# Substitutions in a nanobody directed at a Cytophagales DUF6265 protein

Target, a DUF6265 domain-containing protein from Cytophagales: MLKLSLSLLLVSLLAKTSFAQEQQQMTQKDFDSLHWILGQWERTNTRSGTSATESWRKVSNNRYEGIGVNTRGSDTTFVEHLRLEFKDQKIVYVADVRENATPIYFRIDEITKNGFISKNPDHDFPKVISYQLNANKMSAIISDGKDKKMAFEFVKRR

Starting nanobody, numbered sequentially rather than by an antibody scheme: EVQLVESGGGLVQAGGSLRLSCAASGSTIGESIMRWYRQAPGKQRELVASINSRGTINYVDSVKGRFTISRDNAENTLYLQMNSLKPEDTAVYYCWDLYGFDRWDEYWGQGTQVTVSS

All structures and binding outcomes below are computational predictions, and none was measured.

## Round 1: E31L, S50Y, W96Y and F101I

Four binder substitutions spanned all three CDRs. The starting design had no reliable pose, so its contacts were unknown. Set against this parent sequence, the variant was predicted to bind less well. It too lacked a dependable pose, leaving the decline unexplained.

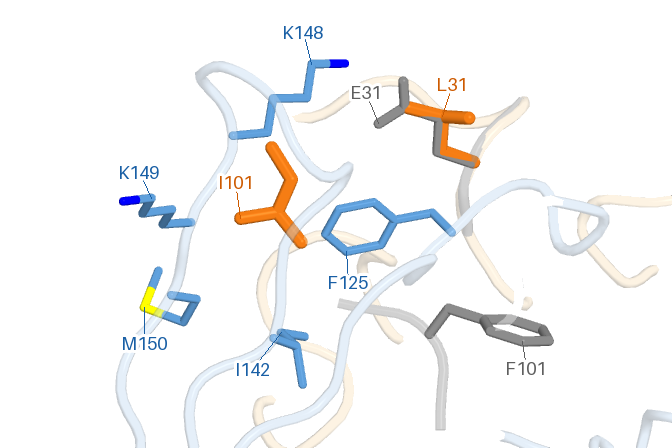
F101I and E31L near target F125, I142 and K148, with old side chains gray, new ones orange and target residues blue. Here and below, any dashes link polar atoms that lie close in one sampled model; a bond that most other predictions lack is treated as absent in the text.

## Round 2: E106V

Valine replaced binder E106, a CDR3 residue with no known contacts. When E106V was modeled, the complex was destabilized. The placement remained uncertain, so no structural reason could be given.

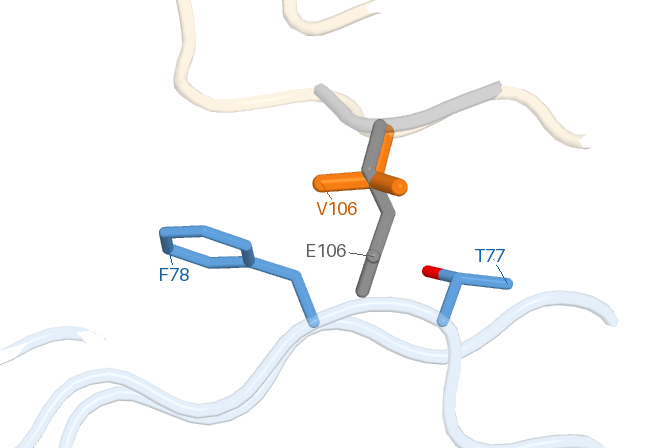
E106V beside target T77 and F78.

## Round 3: D102N

Binder D102, also in CDR3 and without assigned contacts, became its neutral amide. D102N rendered the binder more potent in the prediction and was carried forward. A credible pose emerged, with binder N102 against target I142 and F152. Asparagine probably cost less than a charged aspartate to bury beside these nonpolar residues.

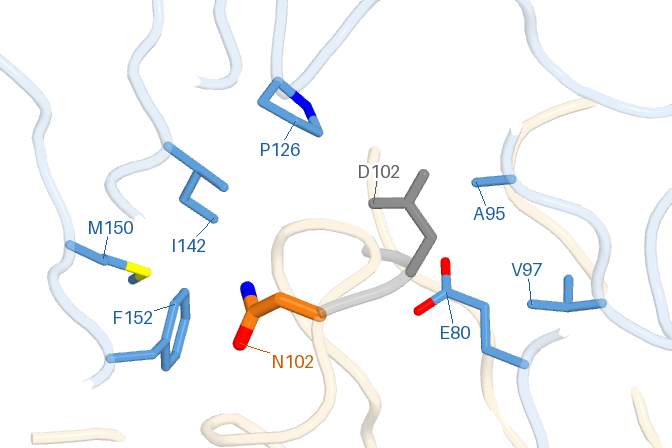
D102N among target E80, I142 and F152.

## Round 4: Y99D and R103N

In CDR3, binder Y99 hydrogen-bonded to target K148 and touched M150. Binder R103 formed salt bridges with target E54 and E80 and lay against G68 and F78. The doubly substituted variant was expected to bind far less tightly than the parent sequence, and no reliable pose remained. Removing a positive charge while adding a negative one may have disfavored the loop near the target's glutamates, although neither substitution was tested alone.

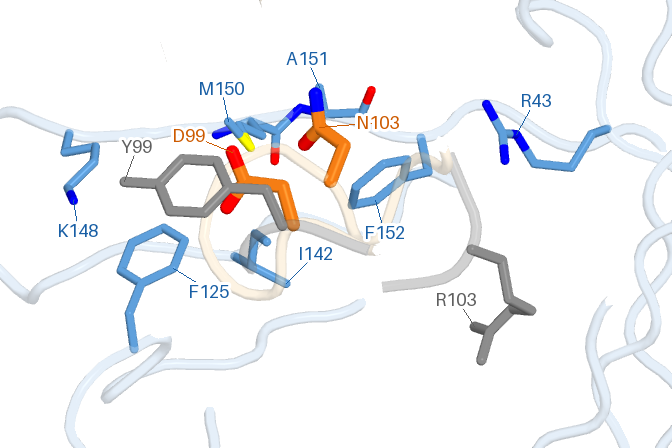
R103N and Y99D with target R43, F125, K148 and M150.

## Round 5: F101E and W104G

Two CDR3 aromatics were replaced: binder F101, which contacted target A95, I104, H123 and P126, and binder W104, which rested on target F152. The variant's predicted binding was far superior, and it became the parent sequence.

Binder E101 hydrogen-bonded to target N100, touched H123 and made a backbone-to-backbone bond with F125, while binder G104 only grazed the surface. Binder N102 gained a hydrogen bond to target E80. Shedding bulk may have let the loop settle into these polar interactions, but the credit belonged to the pair.

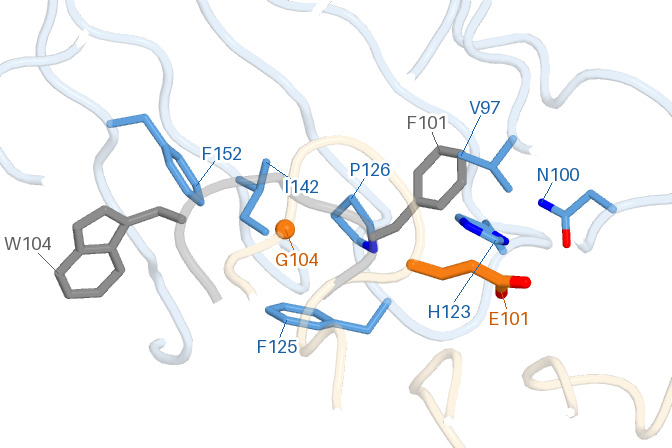
F101E and W104G near target N100, H123, F125 and F152.

## Round 6: Y99A

Binder Y99 now lay against target F125 and M150 and hydrogen-bonded to K148. When Y99A was modeled, the stability of the complex was essentially unaffected, and the parent sequence was retained. Alanine kept only the contact with target M150, while binder E1 and S53 reached target R47 and D124, respectively. The tyrosine appeared dispensable, perhaps because these gains offset its loss.

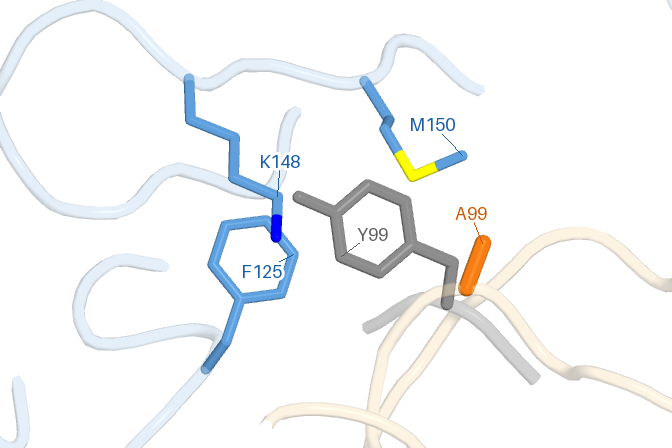
Y99A beside target F125, K148 and M150.

## Round 7: G30L, I33L, S50E and L98G

Binder G30 skimmed target D124, binder I33 and S50 both met target E99, and binder L98 covered target F78. Together, the substitutions rendered the binder far less potent in the prediction, with no trustworthy pose. Plausible causes included placing a glutamate beside target E99 and stripping the nonpolar cover from target F78.

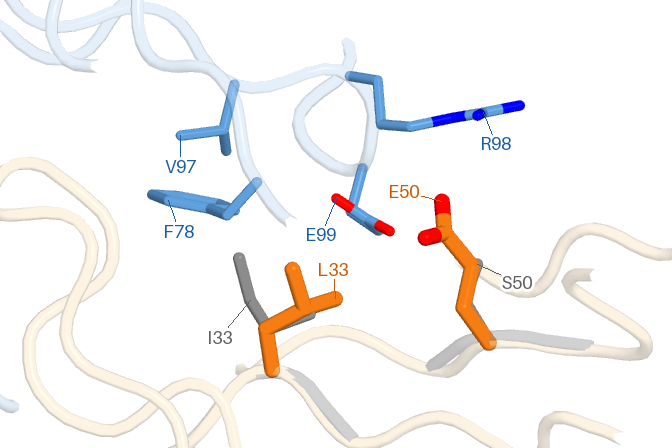
I33L and S50E near target V97, R98 and E99.

## Round 8: E31W, L98V, G100M and E106Y

Binder E31, in CDR1, formed a salt bridge with target K148. In CDR3, binder L98 touched target F78, binder G100 brushed target F125, and binder E106 hydrogen-bonded to target T77. This variant was expected to bind far less tightly than the parent sequence and could not be placed reliably. Three larger side chains may have crowded the interface while displacing useful polar contacts.

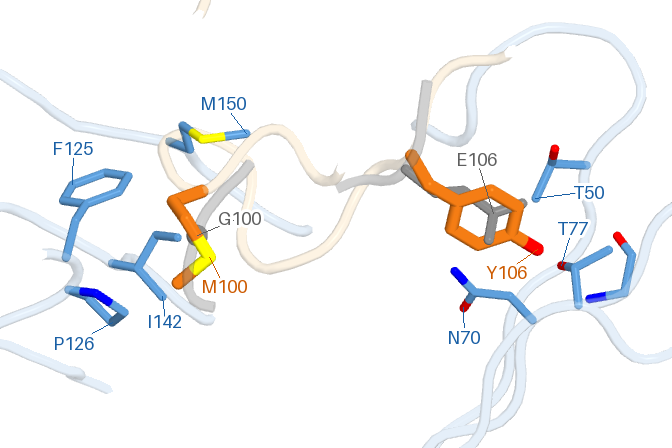
E106Y and G100M with target N70, T77, F125 and I142.

## Round 9: Y99W

Tryptophan replaced binder Y99, the neighbor of target F125, K148 and M150. Compared with the parent sequence, the variant was predicted to be an inferior binder. The indole touched target K148 and M150, but the hydrogen bond to K148 disappeared, as did binder E101's backbone bond to target F125. Since alanine had been tolerated without the K148 bond, the likelier cause was extra bulk shifting the loop.

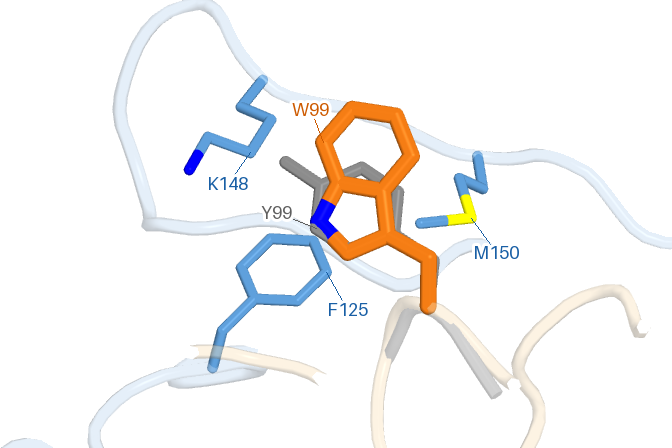
Y99W beside target F125, K148 and M150.

## Round 10: Y99A, G100T, R103G and E106D

All four substitutions fell in CDR3. Binder Y99 and G100 bordered target F125, binder R103 paired with target E54 and E80, and binder E106 contacted target N70 and T77. When the combination was modeled, the complex was stabilized, and this variant became the parent sequence.

Binder T100 rested on target F125. Binder D106 hydrogen-bonded to target N70 and T77 and, through its backbone, to R47, while binder E101 added bonds to target N100 and D124. Binder A99 and G103 made only glancing contact. A closer-fitting loop may have outweighed the lost salt bridges, though no single substitution could be credited.

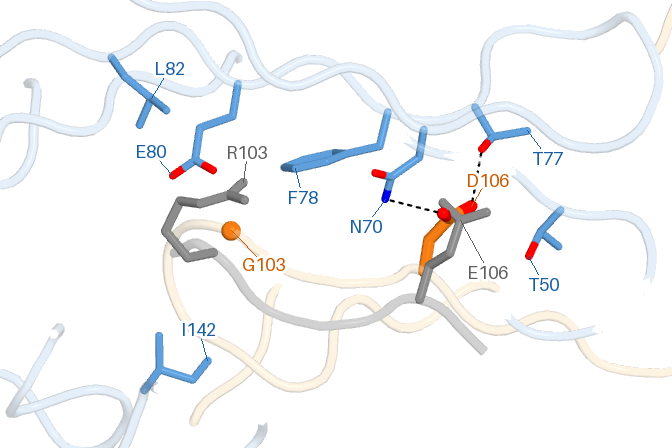
R103G and E106D with target N70, T77, F78 and E80.

## Round 11: E101F and D106E

Two binder positions reverted to their starting residues. Binder E101 had hydrogen-bonded to target N100, D124 and F125, and binder D106 to target R47, N70 and T77. The reversions rendered the binder far less potent in the prediction.

Binder F101 contacted a patch including target A95, V97 and I104 but made no hydrogen bonds. Binder E106 kept its bonds to target N70 and T77 but not R47, and binder N102 lost its bond to target E80. Nonpolar packing apparently could not replace this network, although the reversions were not separated.

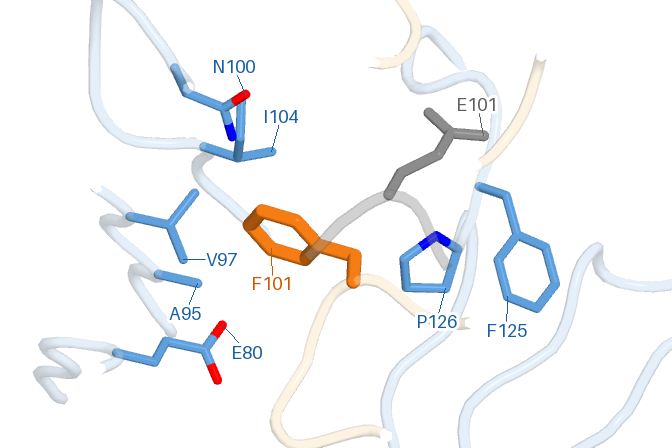
E101F among target A95, V97, N100, I104 and F125.

## Round 12: T28E

Binder T28, in CDR1, lay just within reach of target K148. Taken alone, the T28E variant was expected to bind about as tightly as the parent sequence, which was kept. The glutamate remained equally peripheral and formed no salt bridge, suggesting that an opposite charge at the rim offered little without close approach.

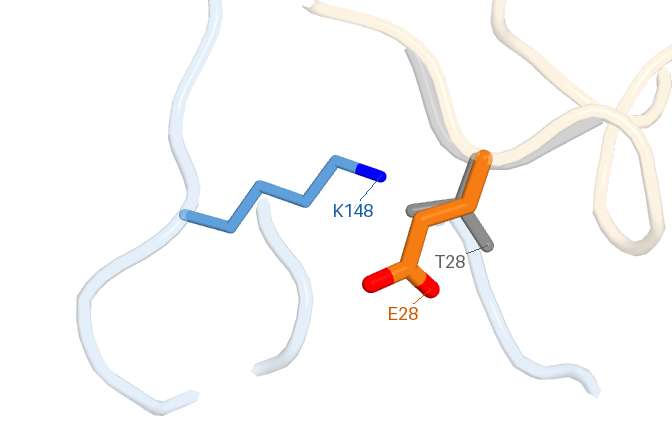
T28E near target K148.

## Round 13: S50R and D105I

Binder S50, in CDR2, touched target E99. Binder D105, in CDR3, formed a salt bridge with target R43 and lay against F152. The variant's predicted binding was far inferior, and its pose was unreliable. Isoleucine could not sustain the salt bridge, and arginine may have been too large for the serine's place despite its complementary charge.

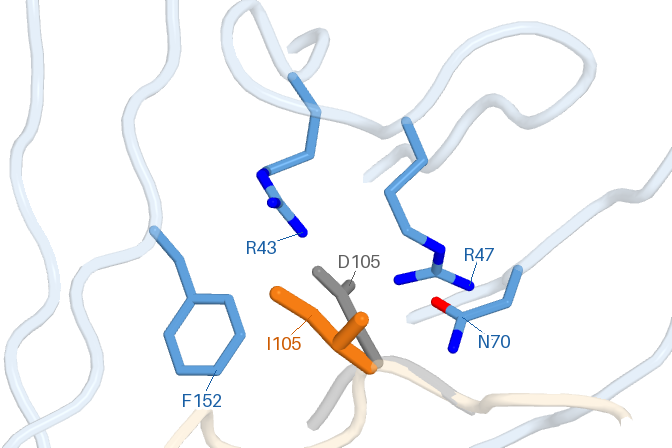
D105I with target R43, R47, N70 and F152.

## Round 14: E31D and I33P

In CDR1, binder E31 paired with target K148 and contacted D124 and F125, while binder I33 met target E99. When both substitutions were modeled, the complex was strongly destabilized and had no dependable pose. The shorter aspartate may have fallen short of the lysine, or proline may have distorted the backbone.

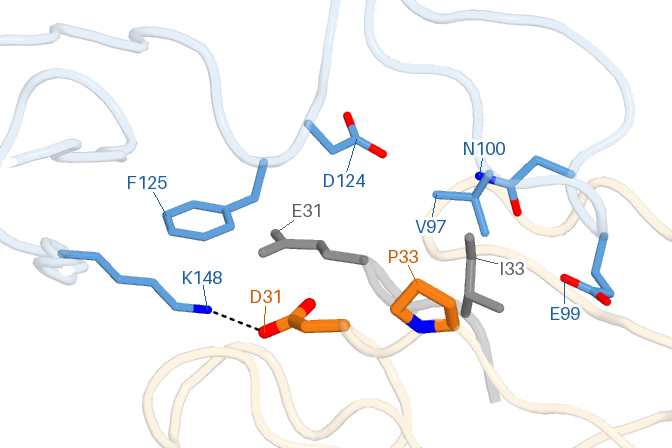
E31D and I33P near target E99, D124, F125 and K148.

## Round 15: E31R

This substitution reversed the charge of binder E31, which sat between target K148 and the like-charged D124. E31R rendered the binder far less potent in the prediction. Arginine placed a positive charge beside target K148, and binder E101 lost hydrogen bonds to target N100 and D124. Attraction to the lysine apparently mattered more than relieving repulsion from the aspartate.

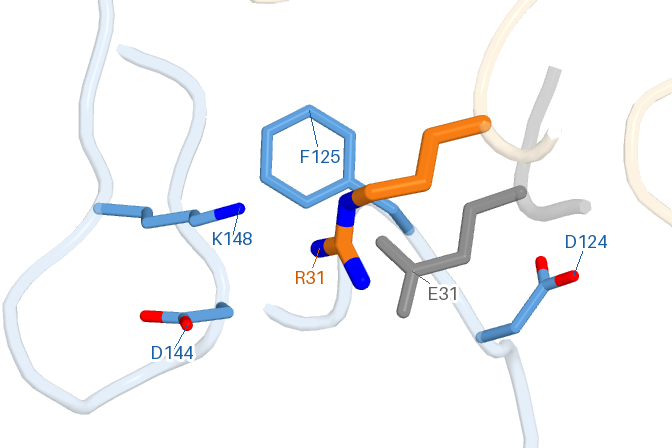
E31R among target D124, F125, D144 and K148.

## Round 16: N52D, R54G, L98M and D106N

In CDR2, binder N52 hydrogen-bonded to target N100 and the backbone of E99, and binder R54 grazed target D122. Binder L98 covered target F78, and binder D106 bonded to target R47, N70 and T77. The variant was expected to bind far less tightly than the parent sequence and lacked a credible pose. Among several possible causes, N52D removed a hydrogen-bond donor and put a negative charge beside target E99.

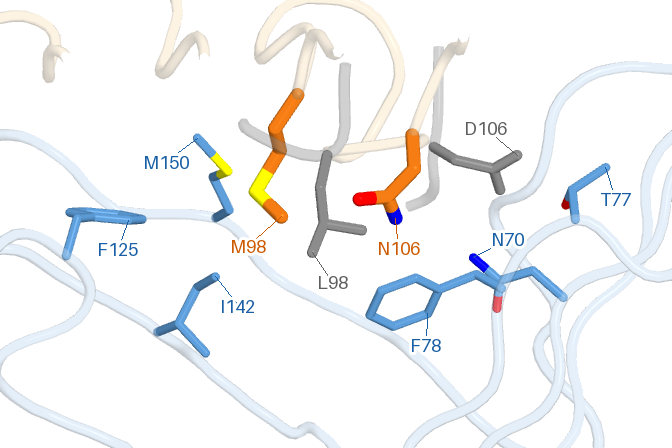
D106N and L98M with target N70, T77 and F78.

## Round 17: R35N, R54K, L98V and Y107F

Binder R35 formed a salt bridge with target E99 and bonded to the backbone of T77. Binder R54, L98 and Y107 touched target D122, F78 and R47, respectively. Set against the parent sequence, the variant was predicted to bind far less well, and its placement was uncertain. R35N was the least conservative substitution and a plausible cause, since asparagine lacks arginine's reach and charge, but it was not isolated.

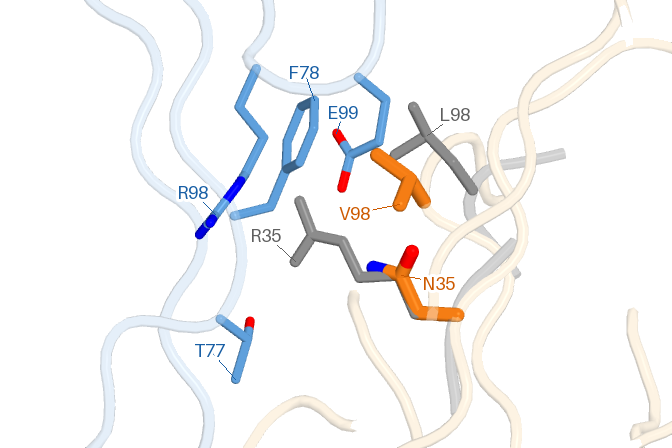
R35N and L98V near target T77, F78, R98 and E99.

## What the predictions favor against this target

The best design came from round 10 and carried Y99A, G100T, F101E, D102N, R103G, W104G and E106D, all in CDR3. It had a confidently modeled interface and was predicted to bind far better than the starting nanobody.

Final sequence: EVQLVESGGGLVQAGGSLRLSCAASGSTIGESIMRWYRQAPGKQRELVASINSRGTINYVDSVKGRFTISRDNAENTLYLQMNSLKPEDTAVYYCWDLATENGGDDYWGQGTQVTVSS

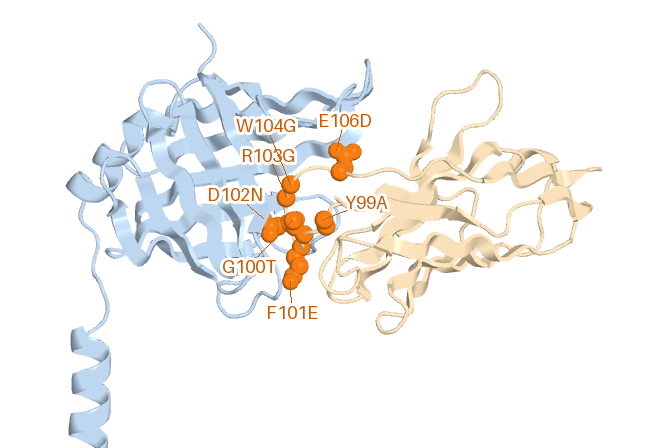
The final complex, with the target pale blue, the binder pale orange and side chains differing from the start as orange spheres.

The predictions favored a compact, polar CDR3. Binder E101 hydrogen-bonded to target N100 and the backbone of D124 and F125, binder N102 offered a neutral amide to target E80, and binder D106 engaged target R47, N70 and T77. Small residues were accommodated at binder positions 99, 100, 103 and 104.

Around this loop, the favored design kept complementary charges: binder E31 for target K148, binder R35 for target E99, and binder D105 for target R43. Binder N52 bonded to the target's E99–N100 loop, and binder W96 and L98 gave target F78 nonpolar cover. Most of these preferences were inferred from combined substitutions.

Single substitutions argued against arginine at binder position 31, tryptophan at 99 and, in the starting background, aspartate at 102 and valine at 106. More tentatively, the predictions disfavored acids beside target E99 and trading CDR3 hydrogen bonds for aromatic bulk.